Fitting a small helical binder to a putative pre-16S rRNA nuclease

A protein surface that mixes exposed hydrocarbon with charged groups makes competing demands. A binder has to shield the oily side chains from water while leaving each nearby charge either solvated or paired. The site considered here, on a bacterial putative pre-16S rRNA nuclease, posed that problem.

Target sequence: MSLFRIMGIDYGEVRIGIALSDPLQIISRPYKVLTNSDDSLFVELNEIIKLENVGKIILGLPLNLEGKDSQKTLEVRKFAEELEKKVPVPVEFFDERYTTVEANEALKNMGKDPRESRKVIDKIAASLILRSYLENKK

Starting binder, 64 residues: NEEDLEEIIKKLEKNLEIIYEKGIGGFTEEDFKSIKSVIKKKRNNKKFLKKLLKIFKEFLKKNQ

Co-folded model of the target and the binder:
């Protein structure tokens, strides 16, 4: 049986939030936040993919409420094109409108708490995207 | 019935411990802790627990 972790990505212009599943793809947890830099981002992503035995990437797609692209959506699509060229695993979009009500409430509450750092919020957002994917998959 | 749920949970925790002790599949301590936490949080969800037990049993069977 081939086992691999699934990586969830929350794209941002400045920071990239990373989450990983366990090898049986049951749970999602926050993992790391990377700087969105041309110099090192894909090197760091490929190191994580190898070290953690990642076999698939789920990239959050921030469609607007009507299901259409926003400016951020276009940025994510451009990032996905580059990502697909530079990593050795499949990349799949996950429509962020399908995140659970519980996950959206958690992110909203964290954004209001001054003790939560932006890096913590970014990697938790990635974990909630991945959690929603795993719950929808089964 | 609640006794069936407790039996399923005991089997899940035992199988998870075996998976961790064997070092198969690349599980970390954090994976182990997180999975135990989910089992506790969903302890009244019989459908979820049965599905998880099937996953653990199939994994252990294929990795013996």
């Amino acid at each position: 049986m081939s086992l691999f972790r699934i990586m969830g990505i929350d794209y941002g212009e400045v920071r990239i939030g990373i989450a990983l599943s366990d090898p049986l793809q049951i749970i999602s947890r926050p993992y790391k936040v990377l700087t969105n830099s041309d110099d090192s981002l894909f090197v760091e992503l490929n190191e994580i993919i190898k070290l953690e035995n990642v076999g698939k990437i789920i990239l959050g797609l921030p469609l607007n409420l009507e299901g259409k692209d926003s400016q951020k959506t276009l940025e994510v699509r451009k990032f996905a094109e580059e990502l697909e060229k530079k990593v050795p695993v499949p990349v799949e979009f996950f429509d962020e409108r399908y995140t659970t009500v519980e996950a959206n409430e958690a992110l909203k509450n964290m954004g209001k708490d001054p003790r939560e750092s932006r890096k913590v919020i970014d990697k938790i957002a990635a974990s909630l995207i991945l959690r929603s994917y795993l719950e929808n998959k089964k | 019935n609640e006794e069936d749920l407790e039996e399923i949970i005991k089997k899940l925790e035992k199988n998870l411990e075996i998976i961790y002790e064997k070092g198969i599949g690349g599980f970390t301590e954090e994976d182990f802790k997180s999975i135990k936490s989910v089992i506790k949080k969903k302890r009244n969800n019989k459908k979820f627990l049965k599905k998880l037990l099937k996953i653990f049993k199939e994994f252990l069977k294929k990795n013996q």

The target's loop residues L24 and I26 formed a hydrophobic patch with I27, bordered by D22, R5 and R29 and near the N-terminal M1 and L3. The binder met it with helices 2 and 3 and the loop preceding helix 2. All structures and effects described here came from computed predictions rather than measurements. Each variant was built on, and compared with, the best design so far, called the parent sequence. Changes always refer to binder residues.

S34A+F59M was a poorer predicted binder than the starting design. S34 in helix 2 had rested on target I27, and F59 in helix 3 on target L3 and L24. The variant could not be placed reliably on the target, so its contacts offered no explanation.

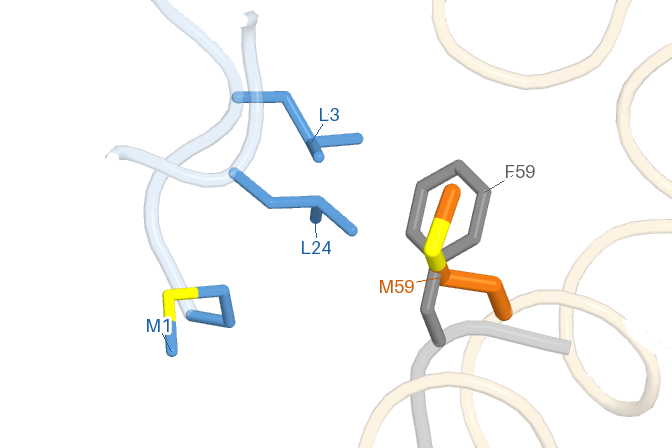
F59M near target M1, L3 and L24, with the old side chain gray, the new one orange and target residues blue. Dashes in these pictures mark polar contacts in a single prediction; the description keeps to bonds found in a majority of the models.

V38A+F59A gave a much better predicted binder and became the parent sequence. V38 in helix 2 had packed against target I27, which alanine only grazed. A59 likewise just brushed target M1 and L24, while binder I55 gained packing on M1. Trimming these side chains may have let the helices settle more comfortably, though neither change was tested alone.

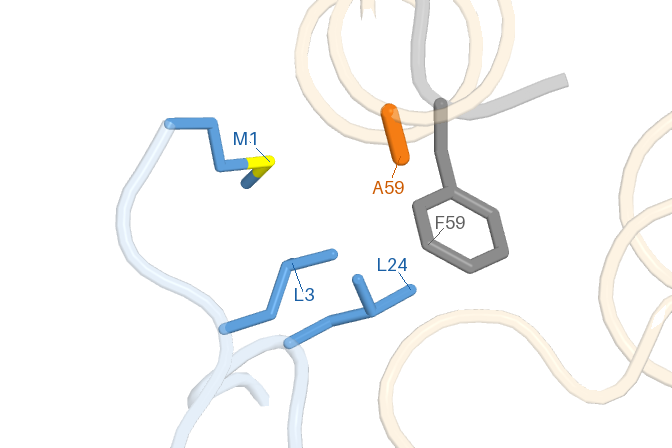
F59A beside target M1, L3 and L24.

I35N+L52I+F56I left predicted binding about level, and the parent sequence stayed. In helix 2, I35 had lain against target D22 and I26, whereas asparagine hydrogen-bonded to D22 and touched L24. In helix 3, I52 added target L24 to its I26 contact, and I56 kept L24 but lost I26. The two isoleucines apparently shared out coverage of the patch, and the hydrogen bond may have offset lost packing.

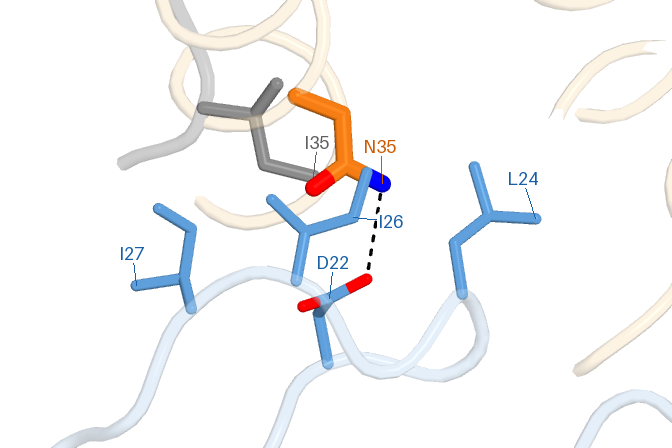
I35N with target D22, L24, I26 and I27.

G25D+A38N+A59F made a poorer predicted binder. Loop residue G25 had skimmed target L3, P23 and N53, but aspartate found no stable partner. N38 packed on target I27 and F59 on L3, while binder S34 lost I27. Refilling the trimmed positions thus added local contact without improving the design, although the new loop charge could also have been responsible.

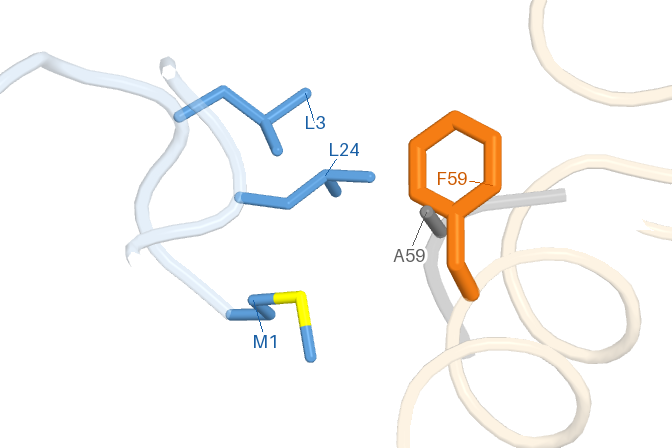
A59F near target M1, L3 and L24.

With F56R+E58D, both in helix 3, the design was a far poorer predicted binder. F56 had covered target L24 and I26, whereas arginine scarcely reached L24. D58 gave up only a faint contact with target M1, and binder D31 lost its salt bridge to R29. Replacing an aromatic ring with a charge over the hydrophobic patch was the likelier cause.

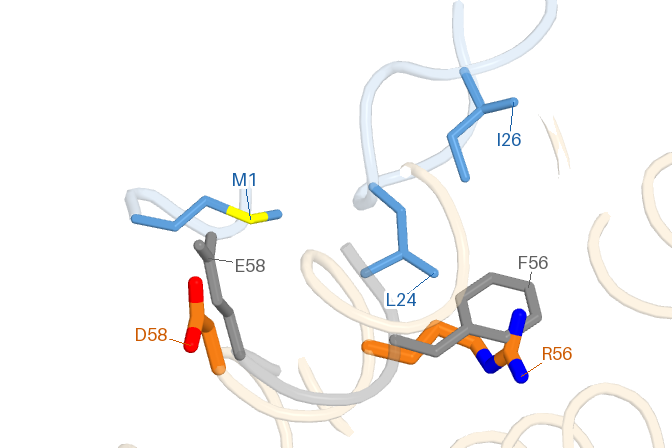
F56R+E58D with target M1, L24 and I26.

I55D+N63L also produced a much poorer predicted binder. I55 in helix 3 had packed on target M1 and L24, and aspartate held no lasting contact. L63, near the binder's C-terminus, firmed up a light touch on target L3. That gain probably could not repay the lost packing at 55, since a carboxylate is costly to strip of water beside hydrocarbon.

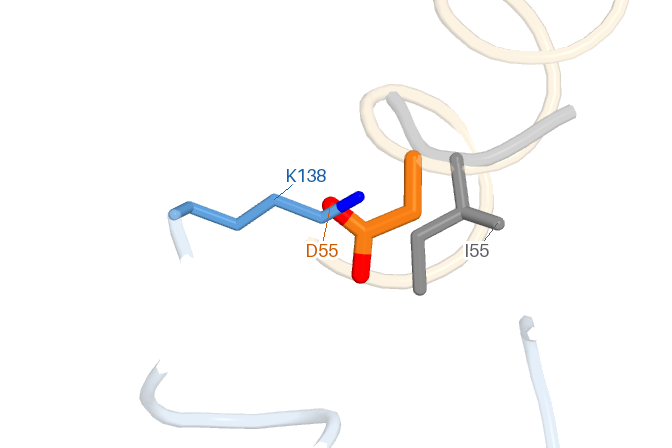
I55D near target K138, with the old binder superimposed on the new pose.

D31E+A59Q was neither a better nor a poorer predicted binder, and was not adopted. D31 in helix 2 had formed salt bridges with target R5 and R29, and glutamate preserved them, although neighboring binder E30 lost its hold on R29. Q59 packed on target L3 and L24. The longer acid seemed able to serve the same arginines, and position 59 evidently had room for more than alanine.

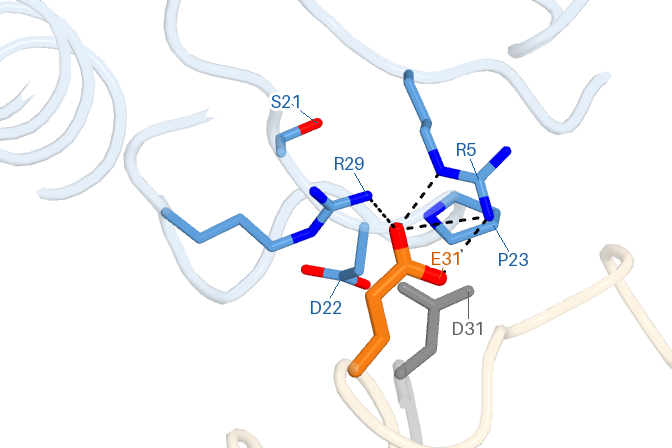
D31E among target R5, S21, D22, P23 and R29.

D31G+L52I yielded a far poorer predicted binder. Glycine lost the salt bridges and the packing on target D22 and P23, and binder E30 again let go of R29. I52 still lay on target I26, as leucine had. Since L52I had appeared in a neutral variant, suspicion fell on D31G, which removed the arginines' partner and may also have loosened helix 2.

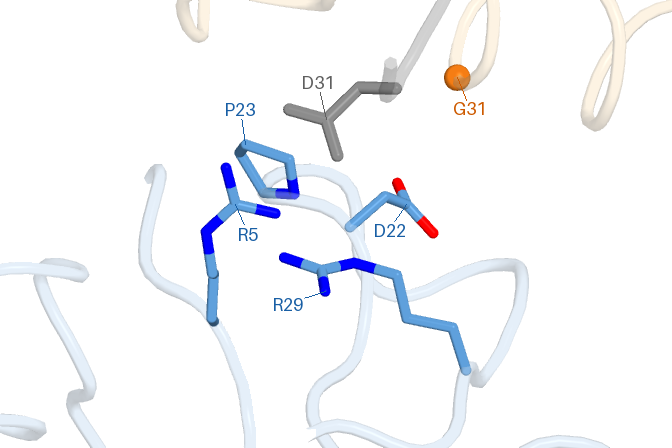
D31G with target R5, D22, P23 and R29.

A38P+I55Y was a much poorer predicted binder. A38 had lightly touched target I27 and I55 had packed on M1 and L24, but no dependable pose emerged for the variant. Proline lacks the backbone NH that a helix needs, and tyrosine might have crowded the interface. Either could have been enough.

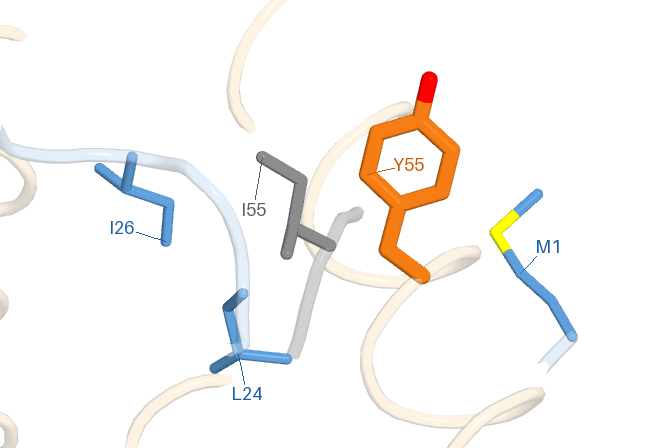
I55Y near target M1, L24 and I26.

T28Q+D31A+A38L came out as a far poorer predicted binder, again without a trustworthy pose. In the parent sequence, loop residue T28 had grazed target R5, D31 had paired with R5 and R29, and A38 had brushed I27. Alanine, like glycine, could offer the arginines no polar side chain, although added bulk at 38 or the loop change may have contributed.

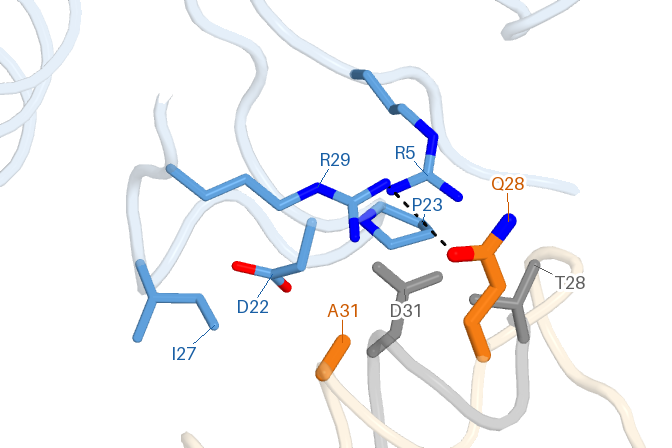
D31A and T28Q beside target R5, D22, P23, I27 and R29.

F27M+S34G+I55M was a better predicted binder and became the new parent sequence, retaining A38 and A59. In the binder's loop, M27 kept the contact that F27 had made with target L24 but released P23. G34 only skimmed target I27, on which binder I35 now packed. M55 covered target L24 and I26, where isoleucine had covered M1 and L24. Flexible methionines and a smaller residue at 34 may have improved the fit around the patch, but their shares could not be separated.

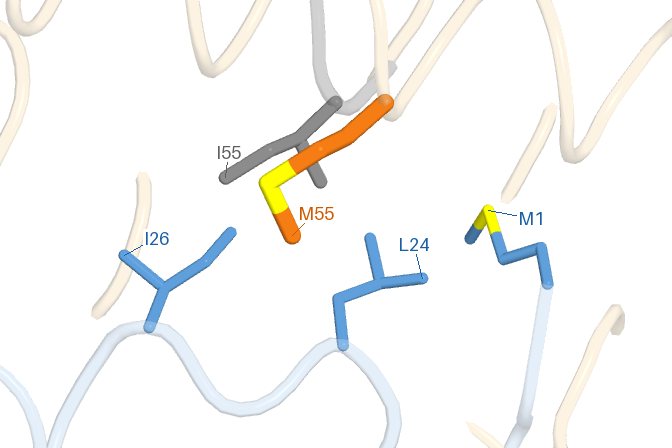
I55M with target M1, L24 and I26.

G25I+K42Y+M55L made a poorer predicted binder than this new parent sequence. I25 packed on target L3, P23 and L24, where glycine had made little contact, but binder M27 lost L24. Tyrosine removed the salt bridge from K42 in helix 2 to target E135, and L55 made only glancing contact with the patch. The added loop packing apparently did not make up for these losses.

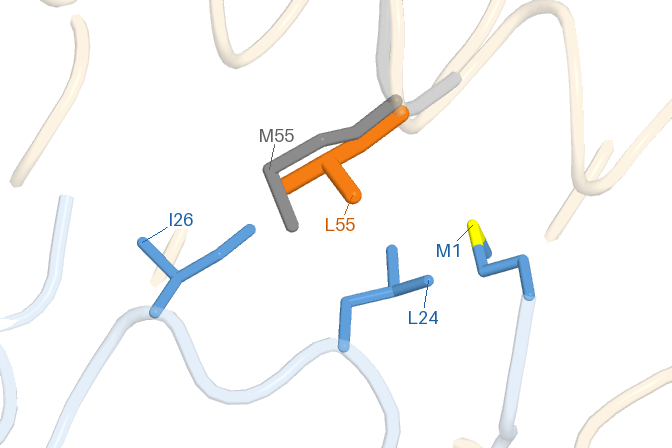
M55L near target M1, L24 and I26.

E30D+N63H was an equivalent predicted binder, so the parent sequence stood. E30 in helix 2 had lain against target R29 and formed a salt bridge that the shorter aspartate did not sustain. H63 lost a marginal contact with target L3. The ion pair seemed dispensable, as solvent-exposed ones often are.

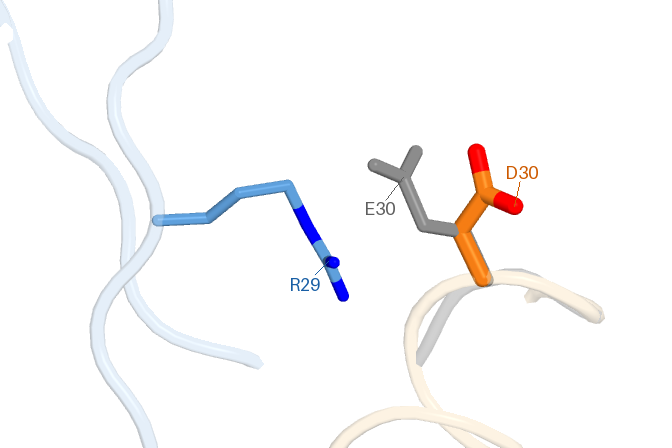
E30D beside target R29.

D31N+E58W gave a comparable predicted binder and was not kept. In this parent sequence, D31 formed a salt bridge with target R5 but not R29. Asparagine replaced it with a hydrogen bond and stayed against D22. W58 spread over target M1, S2 and L3, where glutamate had just reached M1. Position 31 may therefore have needed a polar partner for R5 more than a full charge, unless the tryptophan masked a loss.

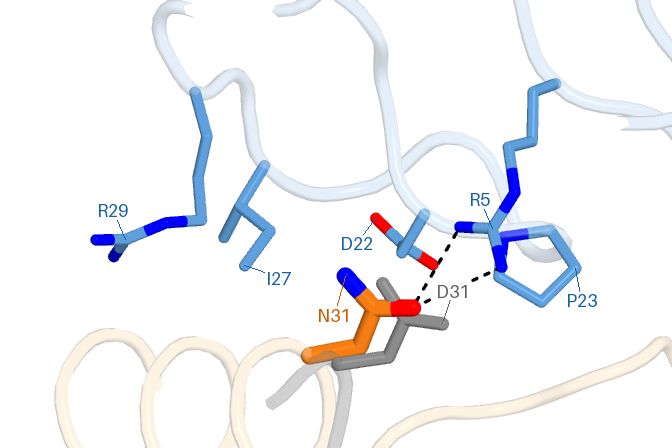
D31N among target R5, D22, P23, I27 and R29.

E30Y+K42H made no real difference to predicted binding. Y30 still packed on target R29 but could not form a salt bridge, and H42 lost target E135. Binder M55 also slipped off L24. The tolerance suggested that neither ion pair was essential, and that losing E135 did not alone explain the earlier result with K42Y.

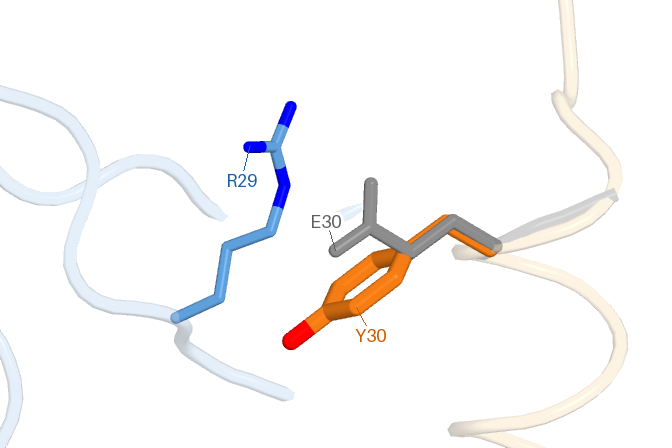
E30Y beside target R29.

G25N+I35W+F56L proved a far poorer predicted binder, with no reliable placement on the target. G25 had grazed target L3 and P23, I35 had nestled against D22, I26 and I27, and F56 had covered L24 and I26. Asparagine at 35 and isoleucine at 56 had been tolerated earlier, so an oversized tryptophan was a plausible cause, as was losing the loop glycine.

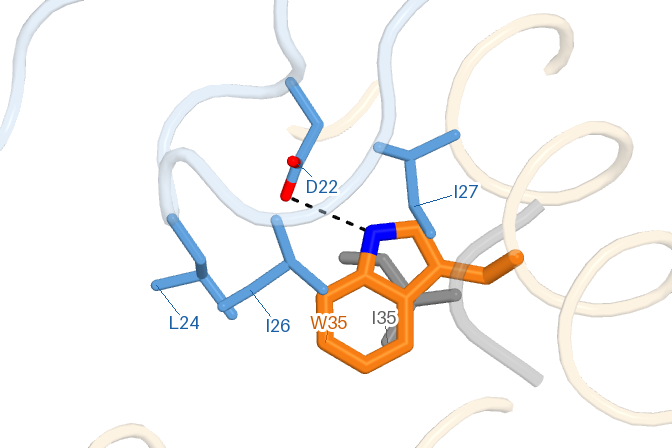
I35W with target D22, L24, I26 and I27.

K51Q+L52I+K62R, all in helix 3, was a similar predicted binder and was set aside. K51 had hydrogen-bonded to the backbone of target K137, and glutamine bonded to that of K138 instead. I52 kept target I26. R62 turned a faint touch on target M1 into packing and a backbone hydrogen bond, while binder M55 lost L24. Contacts with the target's chain ends may have counted for little because termini tend to be mobile.

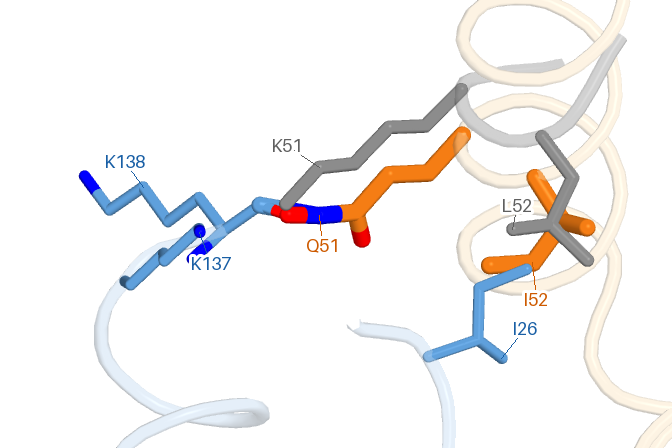
K51Q and L52I near target I26, K137 and K138.

E58G+K62E left the design neither a better nor a poorer predicted binder. G58 brushed target M1 much as glutamate had, while E62 packed on M1 and hydrogen-bonded to its backbone. Acidic and basic side chains had now both gained such contacts from position 62 without a net benefit, which suggested little charge preference there.

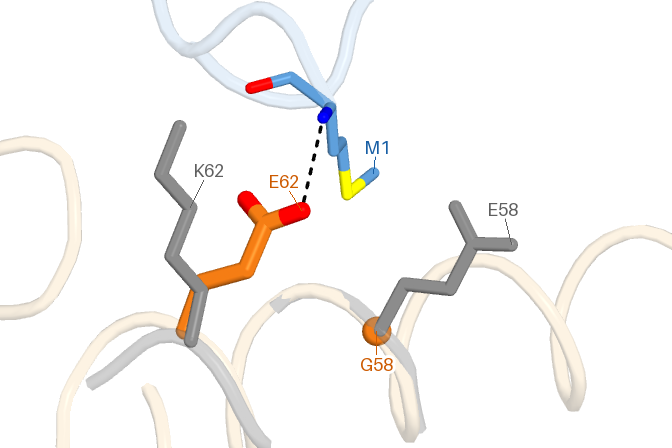
K62E and E58G beside target M1.

The best design overall carried V38A+F59A and F27M+S34G+I55M. It was a much better predicted binder than the starting design, and its interface was modelled with confidence.

Final sequence: NEEDLEEIIKKLEKNLEIIYEKGIGGMTEEDFKGIKSAIKKKRNNKKFLKKLLKMFKEALKKNQ

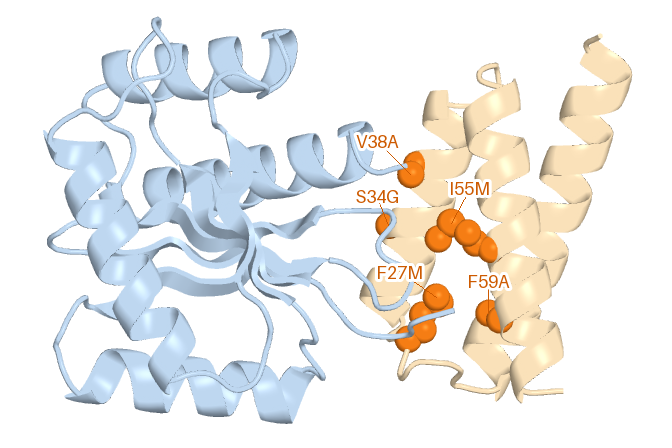
The whole final complex, with the target pale blue, the binder pale orange and side chains that differ from the start as orange spheres.

The predictions favored a binder that wrapped target L24, I26 and I27 in well-fitted nonpolar side chains, here M27, I35, L52, M55 and F56. Isoleucine was tolerated at 52 and 56, and asparagine at 35, where it could bond to target D22. Position 31 appeared to need a polar partner for target R5, whether aspartate, glutamate or asparagine. Small residues at 34, 38 and 59 accompanied the gains, although 59 also accepted glutamine. Binder positions 30, 42, 51, 58, 62 and 63 were more forgiving, and extra contacts with the target's termini brought no clear predicted benefit.

Because changes came in groups, the warnings remained inferences. The predictions disfavored charges at 55 or 56, glycine or alanine at 31, large rings at 35 or 55, proline or added bulk at 38, and replacement of G25. What they favored was snug, uncrowded hydrophobic packing on the target's loop, with a polar anchor beside it.